Engineer: The target is a DUF2018 family protein from Sulfurimonas: MAKFEALLEDEDNIFGGTPKSKYWDFHNQVSKDLAEDEFDNIVEKIAVMEAILAESNGIENIDNMIRTYVLENSAEVEHMKKNVYMELASSLLERVND

The starting design is an 86-residue minibinder: MSEKLRELRMLMEQAQINIQKVKEDIRKNGRNEELKRVLFAFVDLAFALLRAIRAGDVGKVEEFRERLRVVREQYEAVRRRLRAAQ

Here is the predicted structure of the unmutated complex.
């Protein structure tokens, strides 16, 4: 069976869903406390990233920088989001016990 | 029943070990799309195994074993390509 080739040919249909839909399925499988802890880690990363960007660009400019980037690079951002969902799914699993 | 449940737990452990190996490879090789897809395949398998273990659903042990073998084979193919590219 050429399952490896199928895995490489259809990124959006990998595993019978999208990275986003699979992440939320996984999120619903874990305990509330675990999901909340993982979300707090995301919040921390965002806060740190914003602080770093603010040092070079001014805090008041960051939201507009983000909006502009998304508008000008929409397809690229969608691809980036898929990758982030895949990374978040992996992080969520790390915290799971049997 | 408990023998097959123990086998599901063993497959889960193997999936988690491979997840850690893939994460290490991603750290060393940077943003690599093939490694990320392999990582997600192992993660998806791990969550499916977790659901089966929690439900005591041991009827799919052979399916999970084969799925683990396939994903591990995909991983080794990606590793071979990475070594060839250096």
């Amino acid at each position: 069976m050429a399952k490896f080739e199928a895995l490489l040919e259809d990124e959006d249909n990998i595993f019978g869903g999208t990275p986003k839909s699979k992440y939320w399925d996984f999120h619903n499988q874990v305990s509330k406390d675990l999901a909340e802890d993982e979300f707090d880690n995301i919040v921390e990363k965002i806060a740190v990233m914003e602080a770093i960007l603010a040092e070079s660009n001014g805090i008041e400019n960051i939201d507009n920088m983000i909006r502009t980037y998304v508008l000008e690079n929409s397809a690229e951002v969608e691809h980036m989001k898929k990758n982030v969902y895949m990374e978040l799914a992996s992080s969520l699993l790390e915290r799971v016990n049997d | 029943m408990s023998e097959k449940l123990r086998e599901l737990r063993m497959l889960m452990e193997q999936a988690q070990i491979n997840i850690q190996k893939v994460k290490e490879d991603i750290r060393k090789n940077g943003r690599n799309e093939e490694l990320k897809r392999v990582l997600f395949a192992f993660v998806d398998l791990a969550f499916a195994l977790l659901r089966a273990i929690r439900a005591g659903d041991v009827g799919k042990v052979e399916e999970f074993r084969e799925r683990l073998r396939v994903v591990r084979e995909q991983y080794e193919a990606v590793r071979r390509r990475l070594r060839a590219a250096q």

Where do they meet?

Analyst: The binder's second helix lays F40, V43 and F47 against a largely hydrophobic target surface that includes F15, F26, M86, A89 and L93. Binder K23, K36 and D44 form salt bridges with target E94, E87 and K22, respectively. All structures and binding outcomes here are predictions, and none are measured.

Engineer: Each trial modifies the parent sequence, the best binder so far. What about V70I, in the third helix, where valine has no stable target contact?

Analyst: Predicted affinity increases, so I70 stays. It makes no lasting contact either, but neighboring V71 now meets target F15. The larger side chain may adjust the binder's own packing.

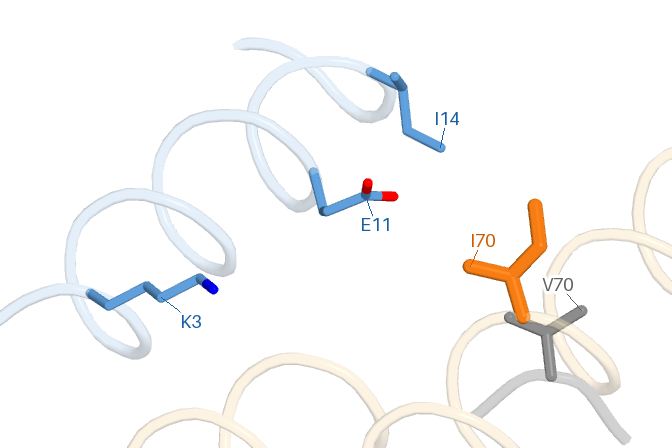
V70I near target K3, E11 and I14, with the old side chain gray, the new one orange and target residues blue. Here and below, any dashes link polar atoms that lie close in one sampled model; the text follows the consensus of the predictions, so the two can differ.

Engineer: And A46Q+R67Q? A46 rests on target L93, and R67 grazes target F15.

Analyst: The variant is predicted to bind far more weakly, with no reliable pose. Polar glutamine may fit poorly against leucine, though either substitution could be responsible.

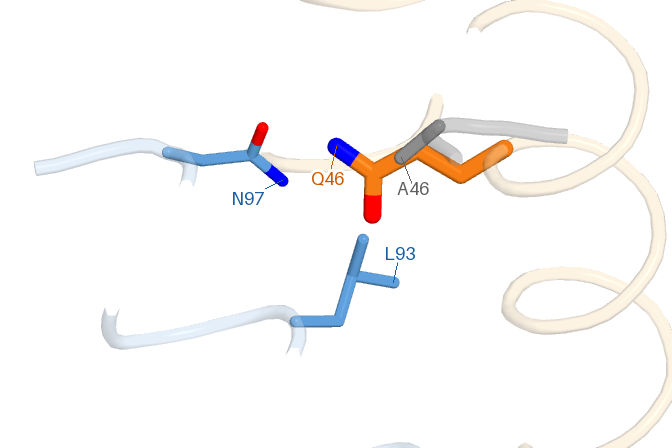
A46Q with target L93 and N97.

Engineer: In F40V+A46I, the alanine beside target L93 changes along with F40, which contacts target P19, K22, F26, M86 and A89.

Analyst: That ranks lower. The binder shifts, with V40 touching target I14, F15 and M86, and I46 still on L93. Valine probably cannot fill the ring's space, although I46 may contribute.

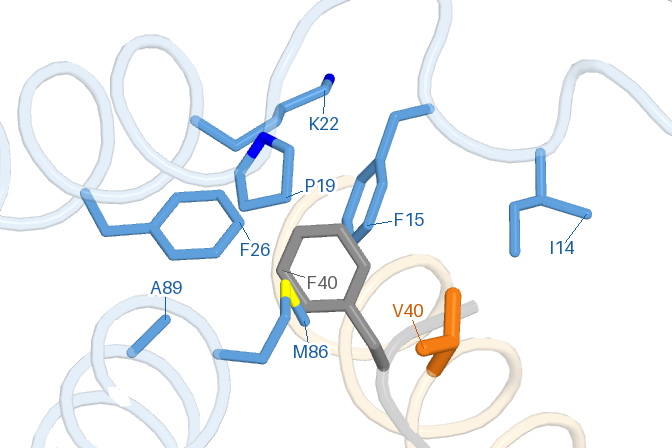
F40V with target I14, F15, P19, K22, F26, M86 and A89.

Engineer: How does D44S+R51M fare? D44 pairs with target K22 and lies against F15 and F26, while R51 brushes target Q29.

Analyst: Predicted affinity decreases sharply, and no dependable pose emerges. Losing the charge opposite the target's lysine is a plausible cause, but it is not isolated.

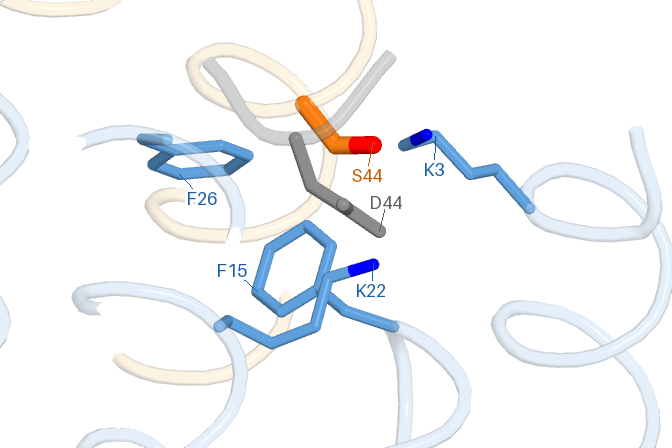
D44S with target K3, F15, K22 and F26.

Engineer: What about V43R+I70M? V43 sits against target A89, S90 and L93, and I70 has no persistent partner.

Analyst: This is predicted to impair binding severely, leaving the pose uncertain. A long, charged arginine probably suits that snug, mostly nonpolar spot poorly.

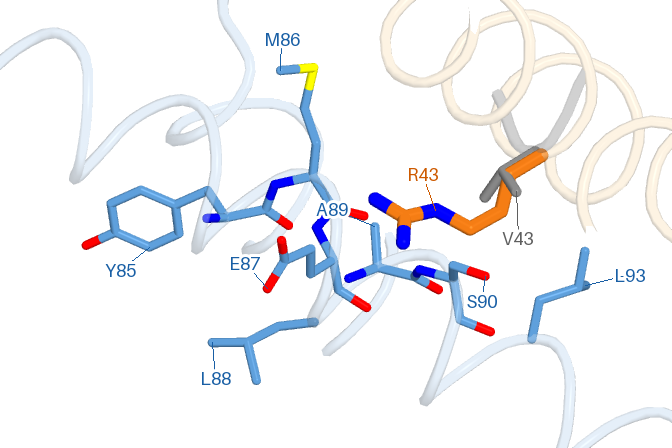
V43R, laid onto the parent's pose, with target Y85 through S90 and L93.

Engineer: And L39P+F47R? L39 only skims target S90, while F47 lies against target F26, L92 and L93.

Analyst: It ranks far lower, without a trustworthy pose. Proline could disrupt the second helix, and arginine brings charge to a hydrophobic patch. Either might suffice.

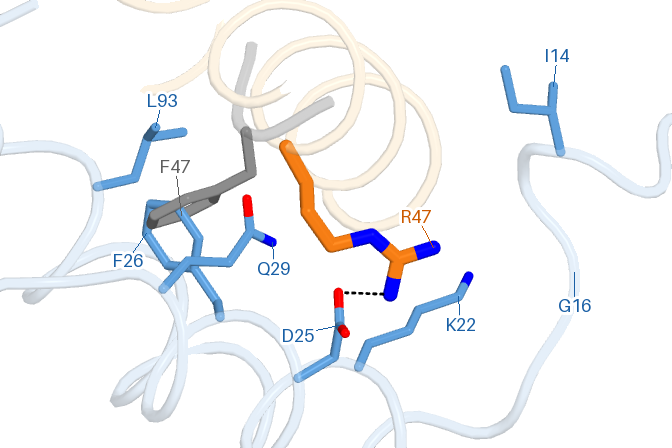
F47R with target I14, G16, K22, D25, F26, Q29 and L93.

Engineer: In E33D+V78A, E33 starts out hydrogen-bonded to target H79 and N83, and V78 touches target F4.

Analyst: The design is predicted to bind more tightly, and both are kept. D33 retains only the H79 bond, and A78 has no regular contact. These losses do not explain the gain.

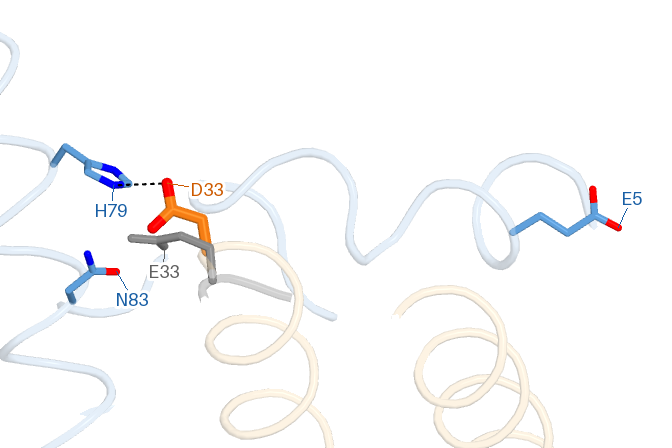
E33D with target E5, H79 and N83.

Engineer: What does M12F+A46L do? M12, in the first helix, grazes target N97, and A46 still rests on target L93.

Analyst: Predicted affinity decreases steeply, with no reliable pose. This is another setback involving a larger residue at 46, suggesting crowding, although F12 could also matter.

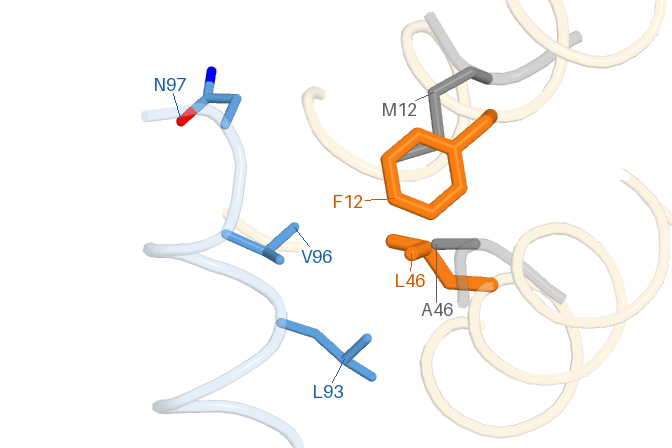
A46L and M12F with target L93, V96 and N97.

Engineer: And Q20A alone? This first-helix glutamine has no consistent partner on the target.

Analyst: It ranks lower. A20 lies against target E94 and hydrogen-bonds to it through the backbone, but the binder moves and D33 loses target H79. The smaller residue may permit a less favorable placement.

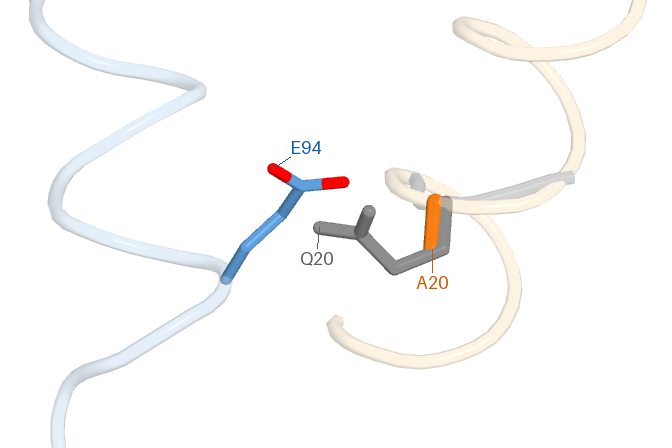
Q20A with target E94, the old binder laid onto the new pose.

Engineer: What about F40W+Q74L? F40 now contacts target I14, P19, K22, F26, M86 and A89, and Q74 touches target L8.

Analyst: The pair is predicted to impair binding. W40 keeps those partners and L74 adds target E5, but binder K36 loses its salt bridge to target E87. The larger ring may disturb nearby packing, though L74 could share responsibility.

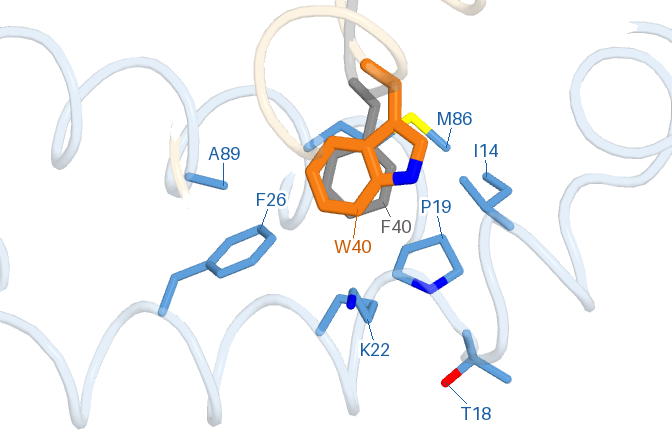
F40W with target I14, T18, P19, K22, F26, M86 and A89.

Engineer: And L50F+R54Y, farther along the second helix? Both lightly touch target V96, and R54 also brushes target Q29.

Analyst: This variant is predicted to bind more weakly. F50 reaches target F26, Q29 and V96, while Y54 finds no stable partner. The pose shifts and links to target H79 and E87 disappear, so added bulk at one end may unseat the other.

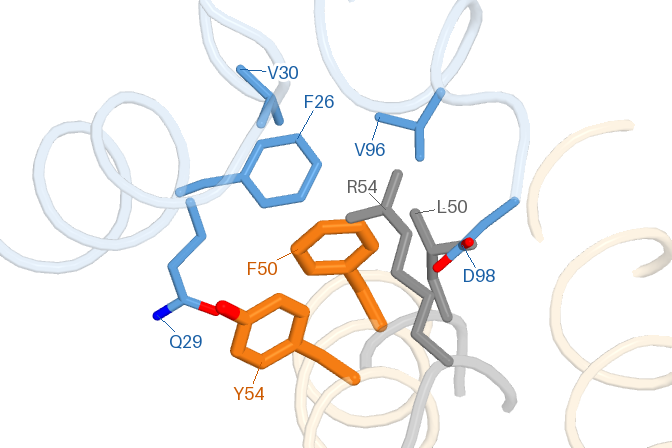
L50F and R54Y with target F26, Q29, V30, V96 and D98.

Engineer: How about R67H? That third-helix arginine now lies against target F15.

Analyst: Predicted affinity decreases. Histidine still meets F15, but the binder moves, again losing target H79 and E87. Arginine's length or charge may help hold the orientation.

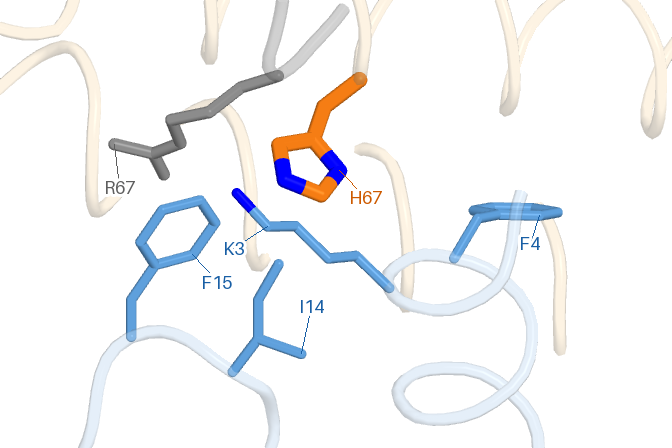
R67H with target K3, F4, I14 and F15.

Engineer: In M12F+K36M, M12 has its slight contact with target N97, and K36 its salt bridge to target E87.

Analyst: The combination is predicted to improve binding and becomes the parent sequence. F12 settles on target L93, while M36 lies along target N83, M86 and E87. Nonpolar packing may outweigh the lost charge pair. F12 is evidently tolerated here, making A46L the likelier problem earlier.

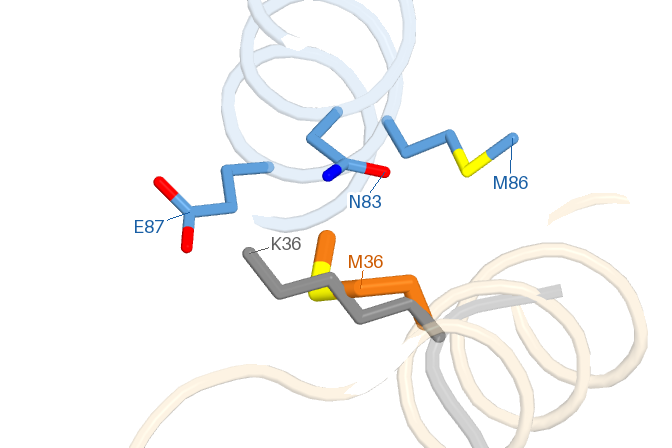
K36M with target N83, M86 and E87.

Engineer: What about K23N? This first-helix lysine hydrogen-bonds to target S90 and forms a salt bridge with target E94.

Analyst: It ranks far lower. N23 hydrogen-bonds to both, but is short and neutral, suggesting that reach and positive charge matter opposite E94.

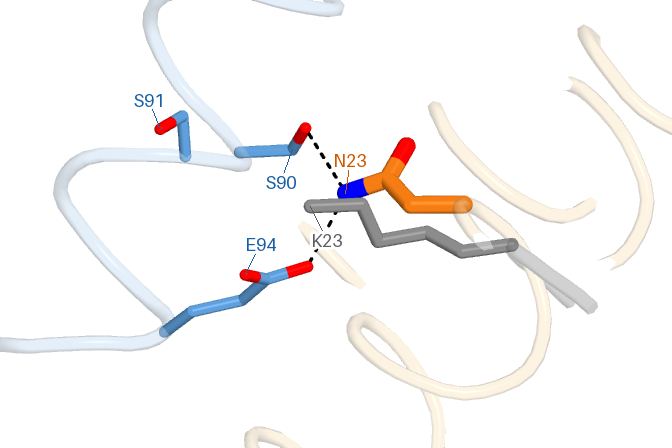
K23N with target S90, S91 and E94.

Engineer: And K23R+A46G, changing that same lysine and the alanine against target L93?

Analyst: Predicted affinity increases, and both carry forward. R23 keeps the salt bridge to target E94 and lies against S91, while G46 hardly touches L93. Binder F12 gains target V96, and binder Q16 bonds to the target backbone at L93 and E94. Glycine may let the helices settle closer, though neither substitution is isolated.

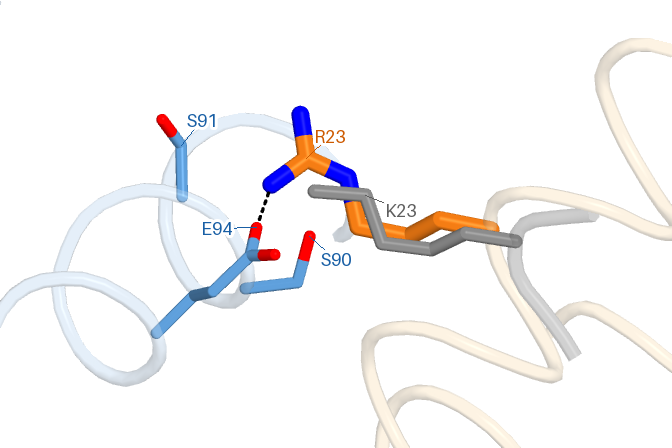
K23R with target S90, S91 and E94.

Engineer: How does F40W+Q74L fare on this parent? F40 contacts target F15, P19, K22, F26 and M86, and Q74 has no lasting contact.

Analyst: It is predicted to bind much more weakly. W40 keeps target P19 and M86 but trades the others for I14 and T18, while L74 just grazes target L8. Binder D33 loses target H79. Tryptophan again seems too bulky, though it is never tried alone.

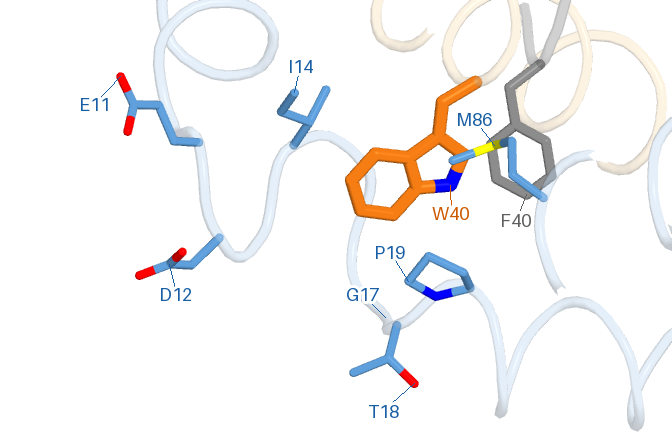
F40W with target E11, D12, I14, G17, T18, P19 and M86.

Engineer: Which design is best overall?

Analyst: The one carrying M12F+K23R+E33D+K36M+A46G+V70I+V78A, which ranks far higher than the start and has a confidently predicted interface: MSEKLRELRMLFEQAQINIQKVREDIRKNGRNDELMRVLFAFVDLGFALLRAIRAGDVGKVEEFRERLRIVREQYEAARRRLRAAQ

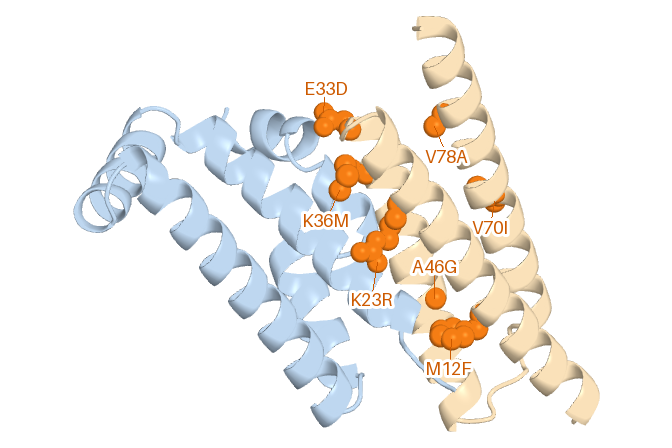
The final complex, with the target pale blue, the binder pale orange and side chains that differ from the start as orange spheres.

Engineer: What does this target want from a binder?

Analyst: The predictions favor a hydrophobic center on the second helix: F40 against target F15, F26 and M86, compact V43 against target A89 and S90, and F47 against target F26 and L93. Binder F12 and M36 extend that packing, and a very small residue seems to suit position 46.

Around this center, they favor a long, positive side chain at 23 facing target E94, an acid at 44 facing target K22, and a hydrogen-bond partner at 33 for target H79. Binder Q20 and R67 are worth retaining, since replacing either alone lowers predicted affinity.

Mostly on the evidence of paired substitutions, the predictions argue against charge at 43 or 47, proline at 39, bulk at 46, aromatic rings at 50 and 54, and resizing F40. Extra local contacts are no guarantee of tighter predicted binding when the rest of the binder shifts to accommodate them.